A phenylalanine juts from a helix of bacterial type-4 uracil-DNA glycosylase, with a methionine, a tyrosine and lysines for neighbours. This patch of greasy and positively charged side chains is the target of a 64-residue helical minibinder. However plausible they look, the structures and binding effects here are all computed, not measured.

Target sequence: MNKTWKDVEQHVAACTYCPLSRTRNRPVMGFGDHQADLMLIAEAPGVEEDLQGLPFVGRSGEVLDKLLRDCGLTRKEIYMTNILKRHPPGNRDPKEEEKEACISHLKYEMFLLKPKVFVCLGRVAAQRIISPDFKITRQHGTWTYRKNYALTATYHPSAILRDPSKYQIAKEDFCAAVKKCMECKNKE

Starting binder: SEKELYEKLARKMGVDVEDIVAMVEIEQMARPDKASDDNVTEEVVEKFVSFYLDYIKGYAEYNR

The predicted pose of the binder on its target:
Amino acid sequence: MNKTWKDVEQHVAACTYCPLSRTRNRPVMGFGDHQADLMLIAEAPGVEEDLQGLPFVGRSGEVLDKLLRDCGLTRKEIYMTNILKRHPPGNRDPKEEEKEACISHLKYEMFLLKPKVFVCLGRVAAQRIISPDFKITRQHGTWTYRKNYALTATYHPSAILRDPSKYQIAKEDFCAAVKKCMECKNKE
Amino acid sequence: SEKELYEKLARKMGVDVEDIVAMVEIEQMARPDKASDDNVTEEVVEKFVSFYLDYIKGYAEYNR
């Protein structure tokens, strides 16, 4: 199992499907517990993540760590990743071609992990994974169910940095996702 | 039936039925903007399974 995750990491590092692979920027593989029941999905790595090759290590990562602590978790109990595994230059929006190329890596992360609960962080992730018309401001904290797992979304930590009043909303959404995850485990 | 289809493909392709169920559900989630995938055919499911098998085994071929 750990060897299979290493293979995904190598595929991400060697991927040449889009122009982002030709920069000096580092790939940013997902990180966390490879047996986690809770998976967080955001849009793309930022500048600090690109420099370090790790997800959520910039200022938004500090907000994420606080959300986790306030809901009784640390990074050791979850898996976190992005749709894109490389930073778009200048923080520009990802091109459709870039998203399509990287989704294959995300599909493998999902397959290897087989989590019970997904939390999309921010509008772009929610629109790609839950529904193309997802309205983050109206539908955060709502649940979409599939046969074997549940999906929800909340504000991206960077949105909380820009508007701290969103913190309590995101905490409530995130703690509900943790509770949902515990409920799914108990049904086994 | 869907169960019978997955069991057939599991034997044919040497994977667990649970893995096929996961692969199909992930493909449906990863493409929420597509038209309905409500009743996938044997051909479609086999293509999904082949993708995951090839990704794991075909590291160099995936990047071509």

Each mutant makes one swap in the parent sequence, meaning the best design so far.

The binder's Tyr52 rests against the target's Lys107, Tyr108 and Phe111. Is it true that Y52N would leave binding unaffected?

Prediction: No, binding would drop sharply. The mutant cannot be placed reliably on the target. Small, polar asparagine is probably a poor substitute for a broad ring.

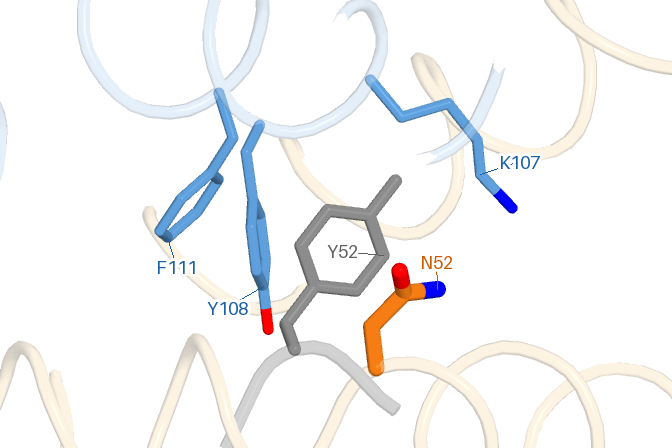
Y52N laid onto the parent's pose by Lys107, Tyr108 and Phe111, with the old side chain gray, the new one orange and target residues blue. Throughout, dashed lines are the polar contacts of just the one model drawn; some don't hold up in repeat predictions, and the text doesn't count them.

Is Y52I, which puts isoleucine in place of that same ring, harmful or helpful?

Prediction: Harmful, apparently. Again no dependable binding arrangement emerges, suggesting that greasiness alone cannot replace tyrosine's shape and reach.

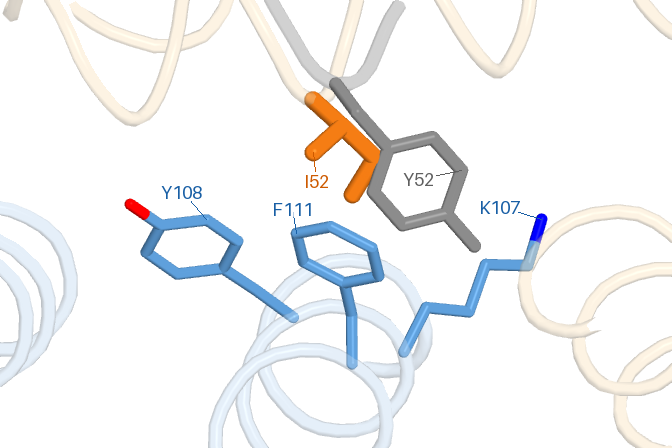
Y52I beside the target's Lys107, Tyr108 and Phe111.

On the binder's second helix, Ala22 touches the target's Phe111 and Lys114. Should we expect A22V to keep, gain or lose binding?

Prediction: Likely to gain binding. Valine meets the same partners, and its extra carbons may fit more snugly against the ring and the lysine's hydrocarbon stem. A22V joins the parent sequence.

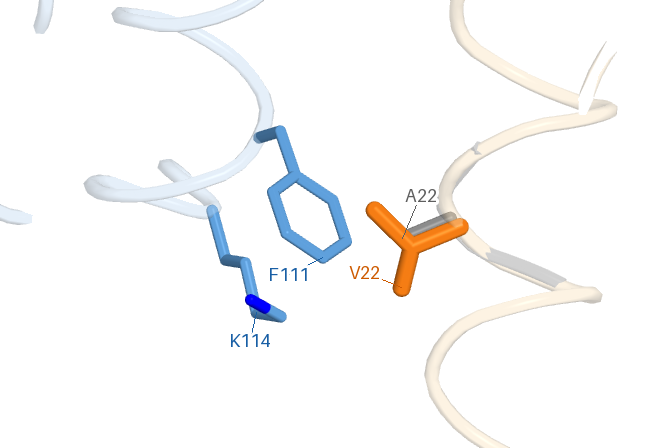
A22V with the target's Phe111 and Lys114.

The binder's Ala30 touches the target's Lys107 and makes a backbone hydrogen bond to Arg128. Does A30L hurt binding?

Prediction: No, it helps. Leucine keeps both interactions and also reaches the target's Ile103 and Met110, plausibly covering nonpolar surface that alanine leaves open. A30L is carried forward.

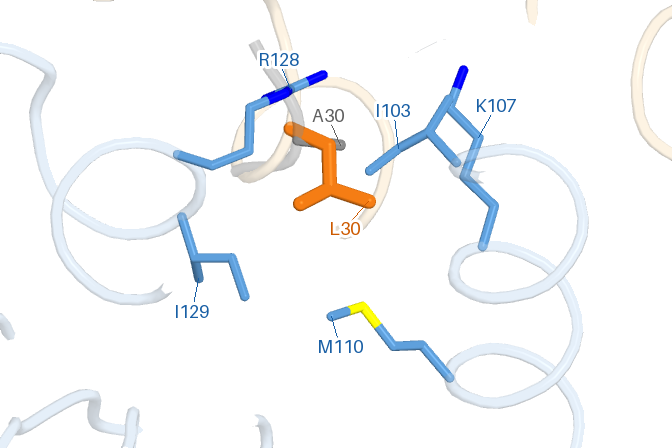
A30L among the target's Ile103, Lys107, Met110 and Arg128.

The binder's Ile26 nestles among the target's Lys107, Met110 and Phe111. Would I26L leave binding unaffected?

Prediction: No, binding would drop. Leucine trades Lys107 for the target's Tyr149, while the binder's Met29 and Leu30 lose touch with the target's Ile129 and Ile103, respectively. Moving a side-chain branch seems to disturb the neighbours' fit too.

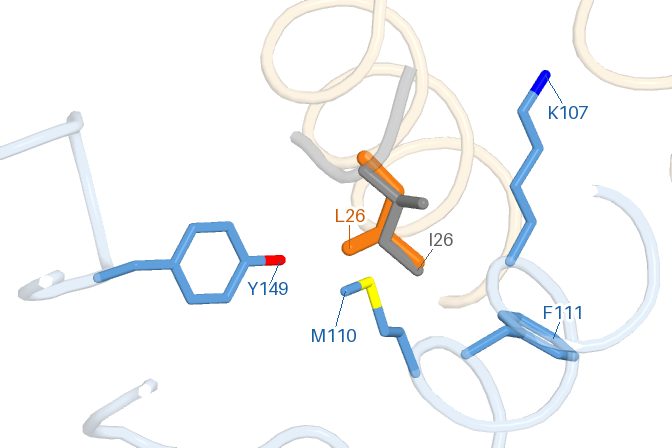
I26L with the target's Lys107, Met110, Phe111 and Tyr149.

On the binder's third helix, Ile56 contacts the target's Met1 and Tyr108. Is I56M harmful or helpful?

Prediction: Neither, apparently. Methionine keeps only Tyr108, and the binder's Tyr55 loses its backbone hydrogen bond to the target's His11. Those losses seem to cost little here, and the parent sequence stands.

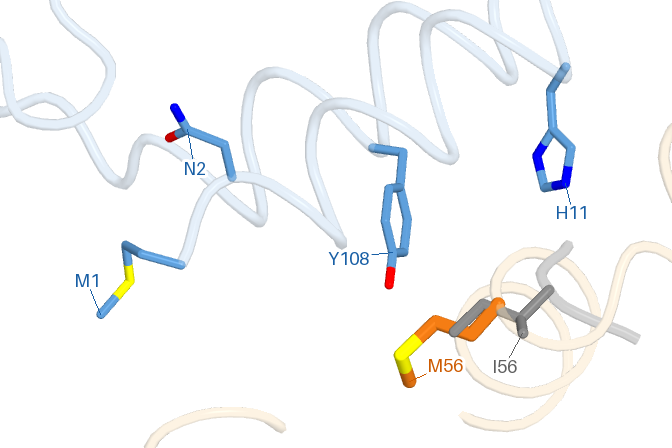
I56M near the target's Met1, His11 and Tyr108.

The binder's Tyr55 lies against the target's His11, Ser104, His105 and Tyr108, with hydrogen bonds to both histidines. Is Y55R expected to keep, gain or lose binding?

Prediction: Likely to lose binding. Arginine hydrogen-bonds to His11 and touches Tyr108, but gives up Ser104 and His105. A rigid ring with a polar tip probably suits this spot better than a flexible, charged chain.

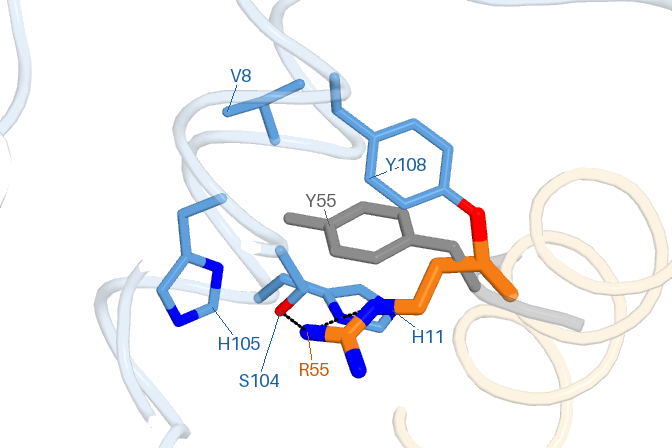
Y55R among the target's His11, Ser104, His105 and Tyr108.

The binder's Met23 leans on the target's Met1 and Phe111. Does M23F hurt binding?

Prediction: Yes, it hurts. Phenylalanine retains both partners, and the binder even gains a Met1 contact through Val15, so the contacts don't explain the decline.

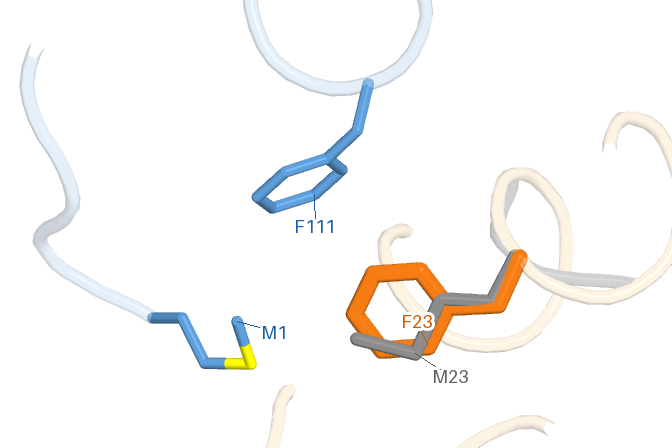
M23F beside the target's Met1 and Phe111.

On the binder's fourth helix, Tyr59 touches only the target's Gln10. Is it true that Y59F would leave binding unaffected?

Prediction: Yes, essentially unaffected. Phenylalanine finds no lasting partner, which suggests the Gln10 contact is worth little. The swap is not kept.

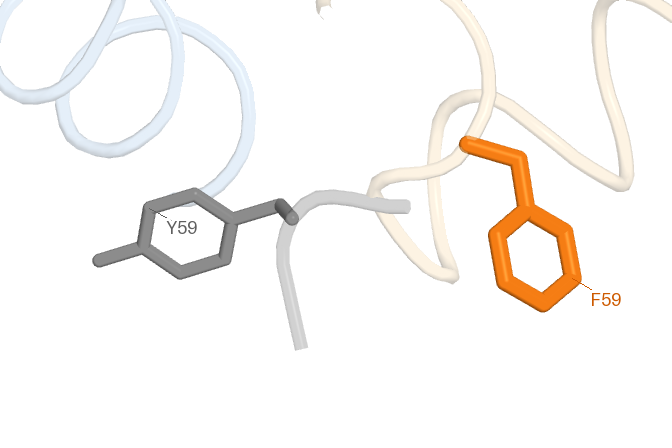
Y59F, with the old binder laid onto the new pose and no target residue near enough to draw.

The binder's Leu30 sits against the target's Ile103, Lys107 and Met110, with a backbone hydrogen bond to Arg128. Is L30D harmful or helpful?

Prediction: Very harmful, apparently. Aspartate forms salt bridges with Lys107 and Arg128, and the binder's Glu25 gains a backbone hydrogen bond to the target's Tyr149. But the Ile103 and Met110 contacts vanish, as does the backbone bond to Arg128. The charge pairs probably cannot repay the lost packing and the cost of stripping water from a carboxylate.

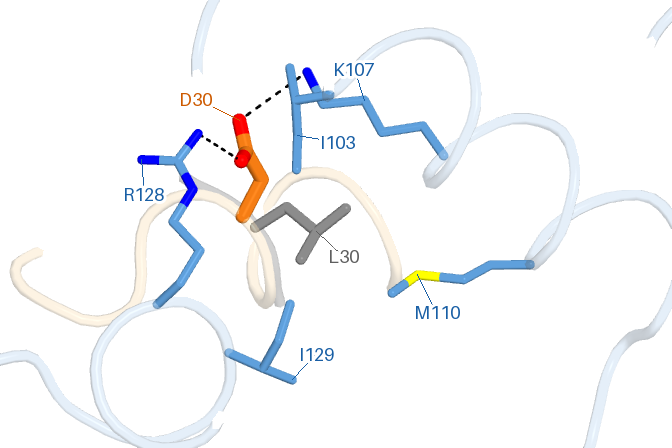
L30D among the target's Ile103, Lys107, Met110 and Arg128.

Back at the binder's Tyr59, next to the target's Gln10, should Y59V keep, gain or lose binding?

Prediction: Likely to keep it. Valine instead touches the target's Asp7 and His11, with a backbone hydrogen bond to the latter. The new contacts bring no clear benefit, so tyrosine stays.

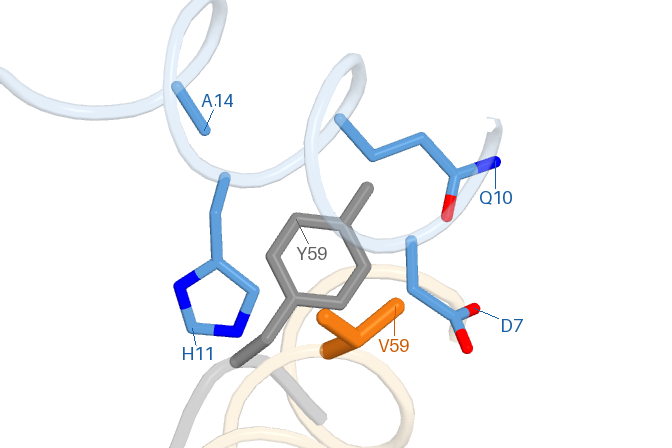
Y59V with the target's Asp7, Gln10, His11 and Ala14.

Ile20, in the binder's second helix, has no consistent contact with the target. Does I20P hurt binding?

Prediction: Yes, badly. The mutant has no trustworthy placement on the target. Proline lacks the backbone hydrogen that helices use for bonding, and may distort a helix that carries much of the interface.

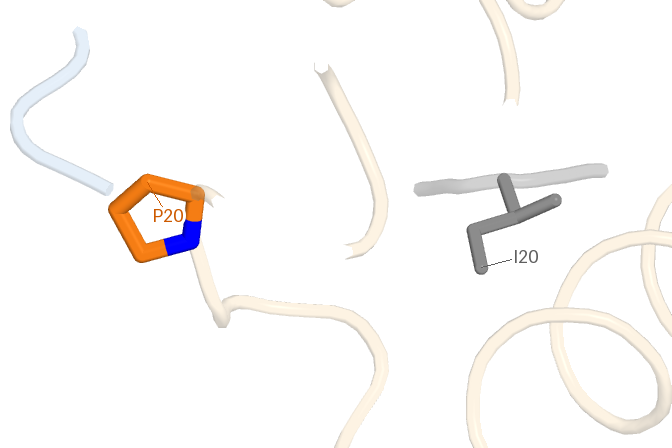
I20P laid onto the parent's pose, with no target residue close enough to show.

The binder's Met29 reaches into a cluster of the target's Met110, Phe118, Ile129, Tyr149 and Leu151. Would M29S leave binding unaffected?

Prediction: No, binding would drop. Serine manages only a hydrogen bond to Tyr149. The binder's Glu25 and Tyr62 pick up the target's Lys147 and Tyr17, respectively, but that seemingly cannot make up for vacating a greasy pocket.

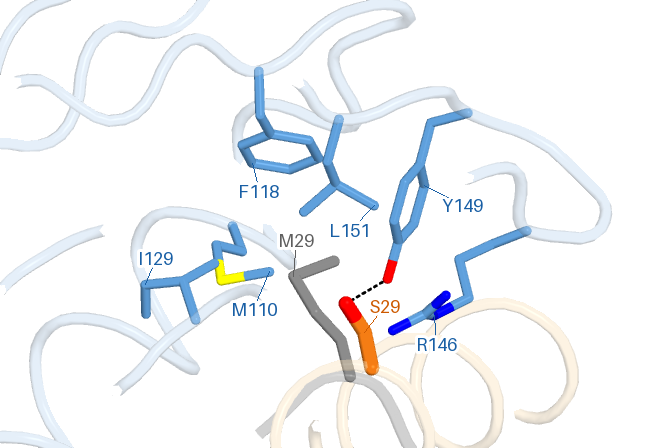
M29S with the target's Met110, Phe118, Ile129, Tyr149 and Leu151.

Y59Q replaces the binder's ring beside the target's Gln10 with a flexible amide. Is that harmful or helpful?

Prediction: Neither, apparently. Glutamine makes no persistent contact and is not adopted. With aromatic, branched and polar replacements all faring alike, this position looks peripheral.

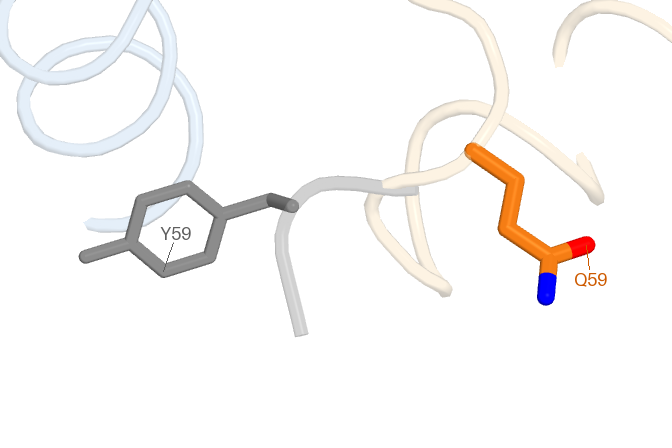
Y59Q, with the old binder overlaid on the new pose and no target residue within drawing range.

The binder's Ile56 still touches the target's Met1 and Tyr108. Do we expect I56S to keep, gain or lose binding?

Prediction: Likely to gain binding. Serine keeps only Met1, while the binder's Asp19 gains a contact with the target's Lys3. A smaller side chain may let the start of the target chain settle better, though the contacts leave the cause uncertain. I56S enters the parent sequence.

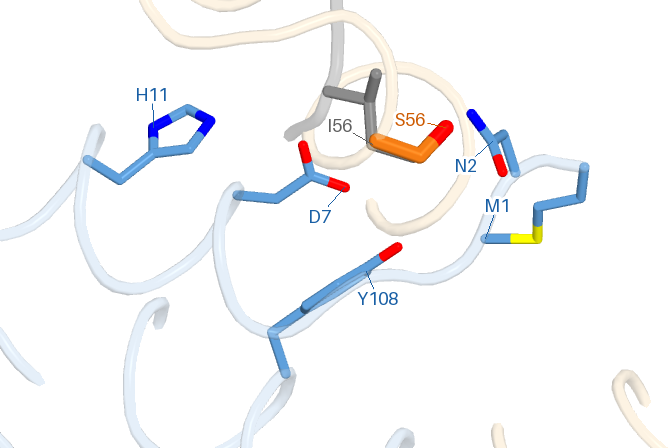
I56S near the target's Met1, Asn2, Asp7, His11 and Tyr108.

The binder's Tyr52 remains against the target's Lys107, Tyr108 and Phe111. Does Y52F, which removes just the hydroxyl, hurt binding?

Prediction: Yes, it hurts. The ring keeps its partners, though the binder's Asp19 loses the target's Lys3. The hydroxyl has no modelled hydrogen bond to the target, so its advantage is not explained by its own contacts.

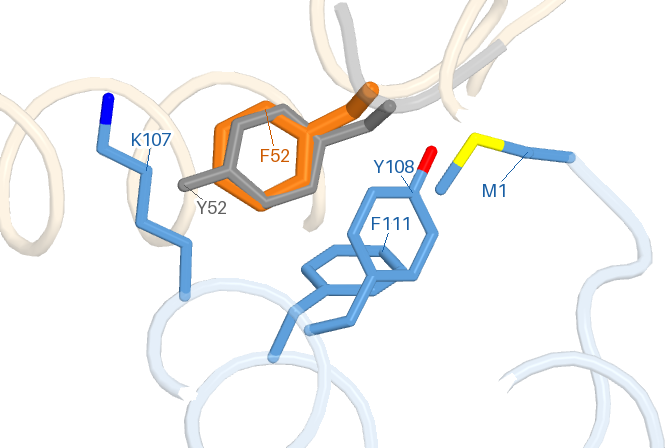
Y52F beside the target's Met1, Lys107, Tyr108 and Phe111.

The binder's Ile20 still has no regular partner on the target. Is it true that I20V would leave binding unaffected?

Prediction: Yes, essentially unaffected. Valine finds no partner either and is not kept. This tolerance supports the idea that proline's problem lies in the backbone.

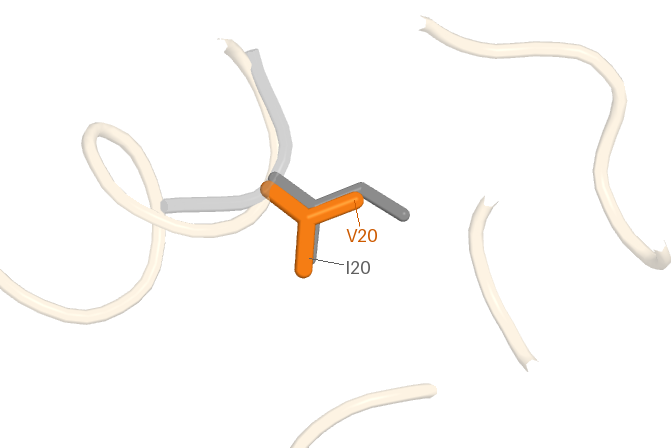
I20V, with no target residue near enough to appear.

The best design combines A22V, A30L and I56S. It is predicted to bind far better than the starting binder, and its interface is modelled with confidence.

Final sequence: SEKELYEKLARKMGVDVEDIVVMVEIEQMLRPDKASDDNVTEEVVEKFVSFYLDYSKGYAEYNR

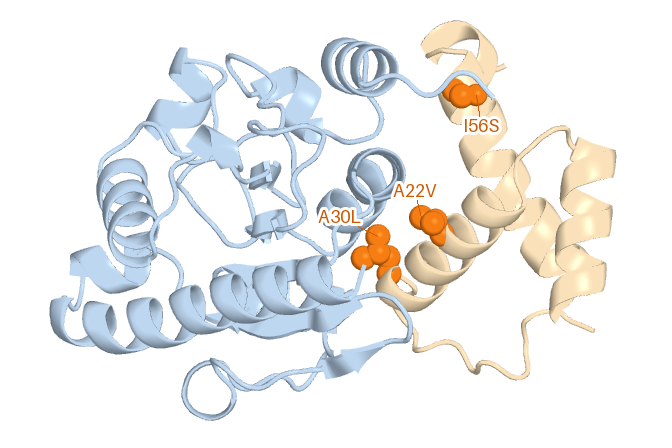
The whole final complex, with the target pale blue, the binder pale orange and the side chains from A22V, A30L and I56S as orange spheres.

So what does this target want? The predictions favor well-fitted nonpolar side chains along the binder's second helix: Val22 and Met23 against the target's Phe111, Ile26 across Lys107, Met110 and Phe111, Met29 in the pocket by Phe118, and Leu30 reaching Ile103. Around them, the binder's Asp19 and Glu27 form salt bridges with the target's Lys3 and Lys107, and its Glu25 hydrogen-bonds to the target's Asn148, though no swap tests these.

On the binder's third helix, the predictions favor tyrosines at 52 and 55 and a small serine at 56, while position 59 on the fourth accepts varied chemistry. They argue against proline at 20, against reshaping the fit with phenylalanine at 23 or leucine at 26, and against trading the packing at 29 or 30 for a short polar or acidic side chain, even when it offers a hydrogen bond or salt bridge in return.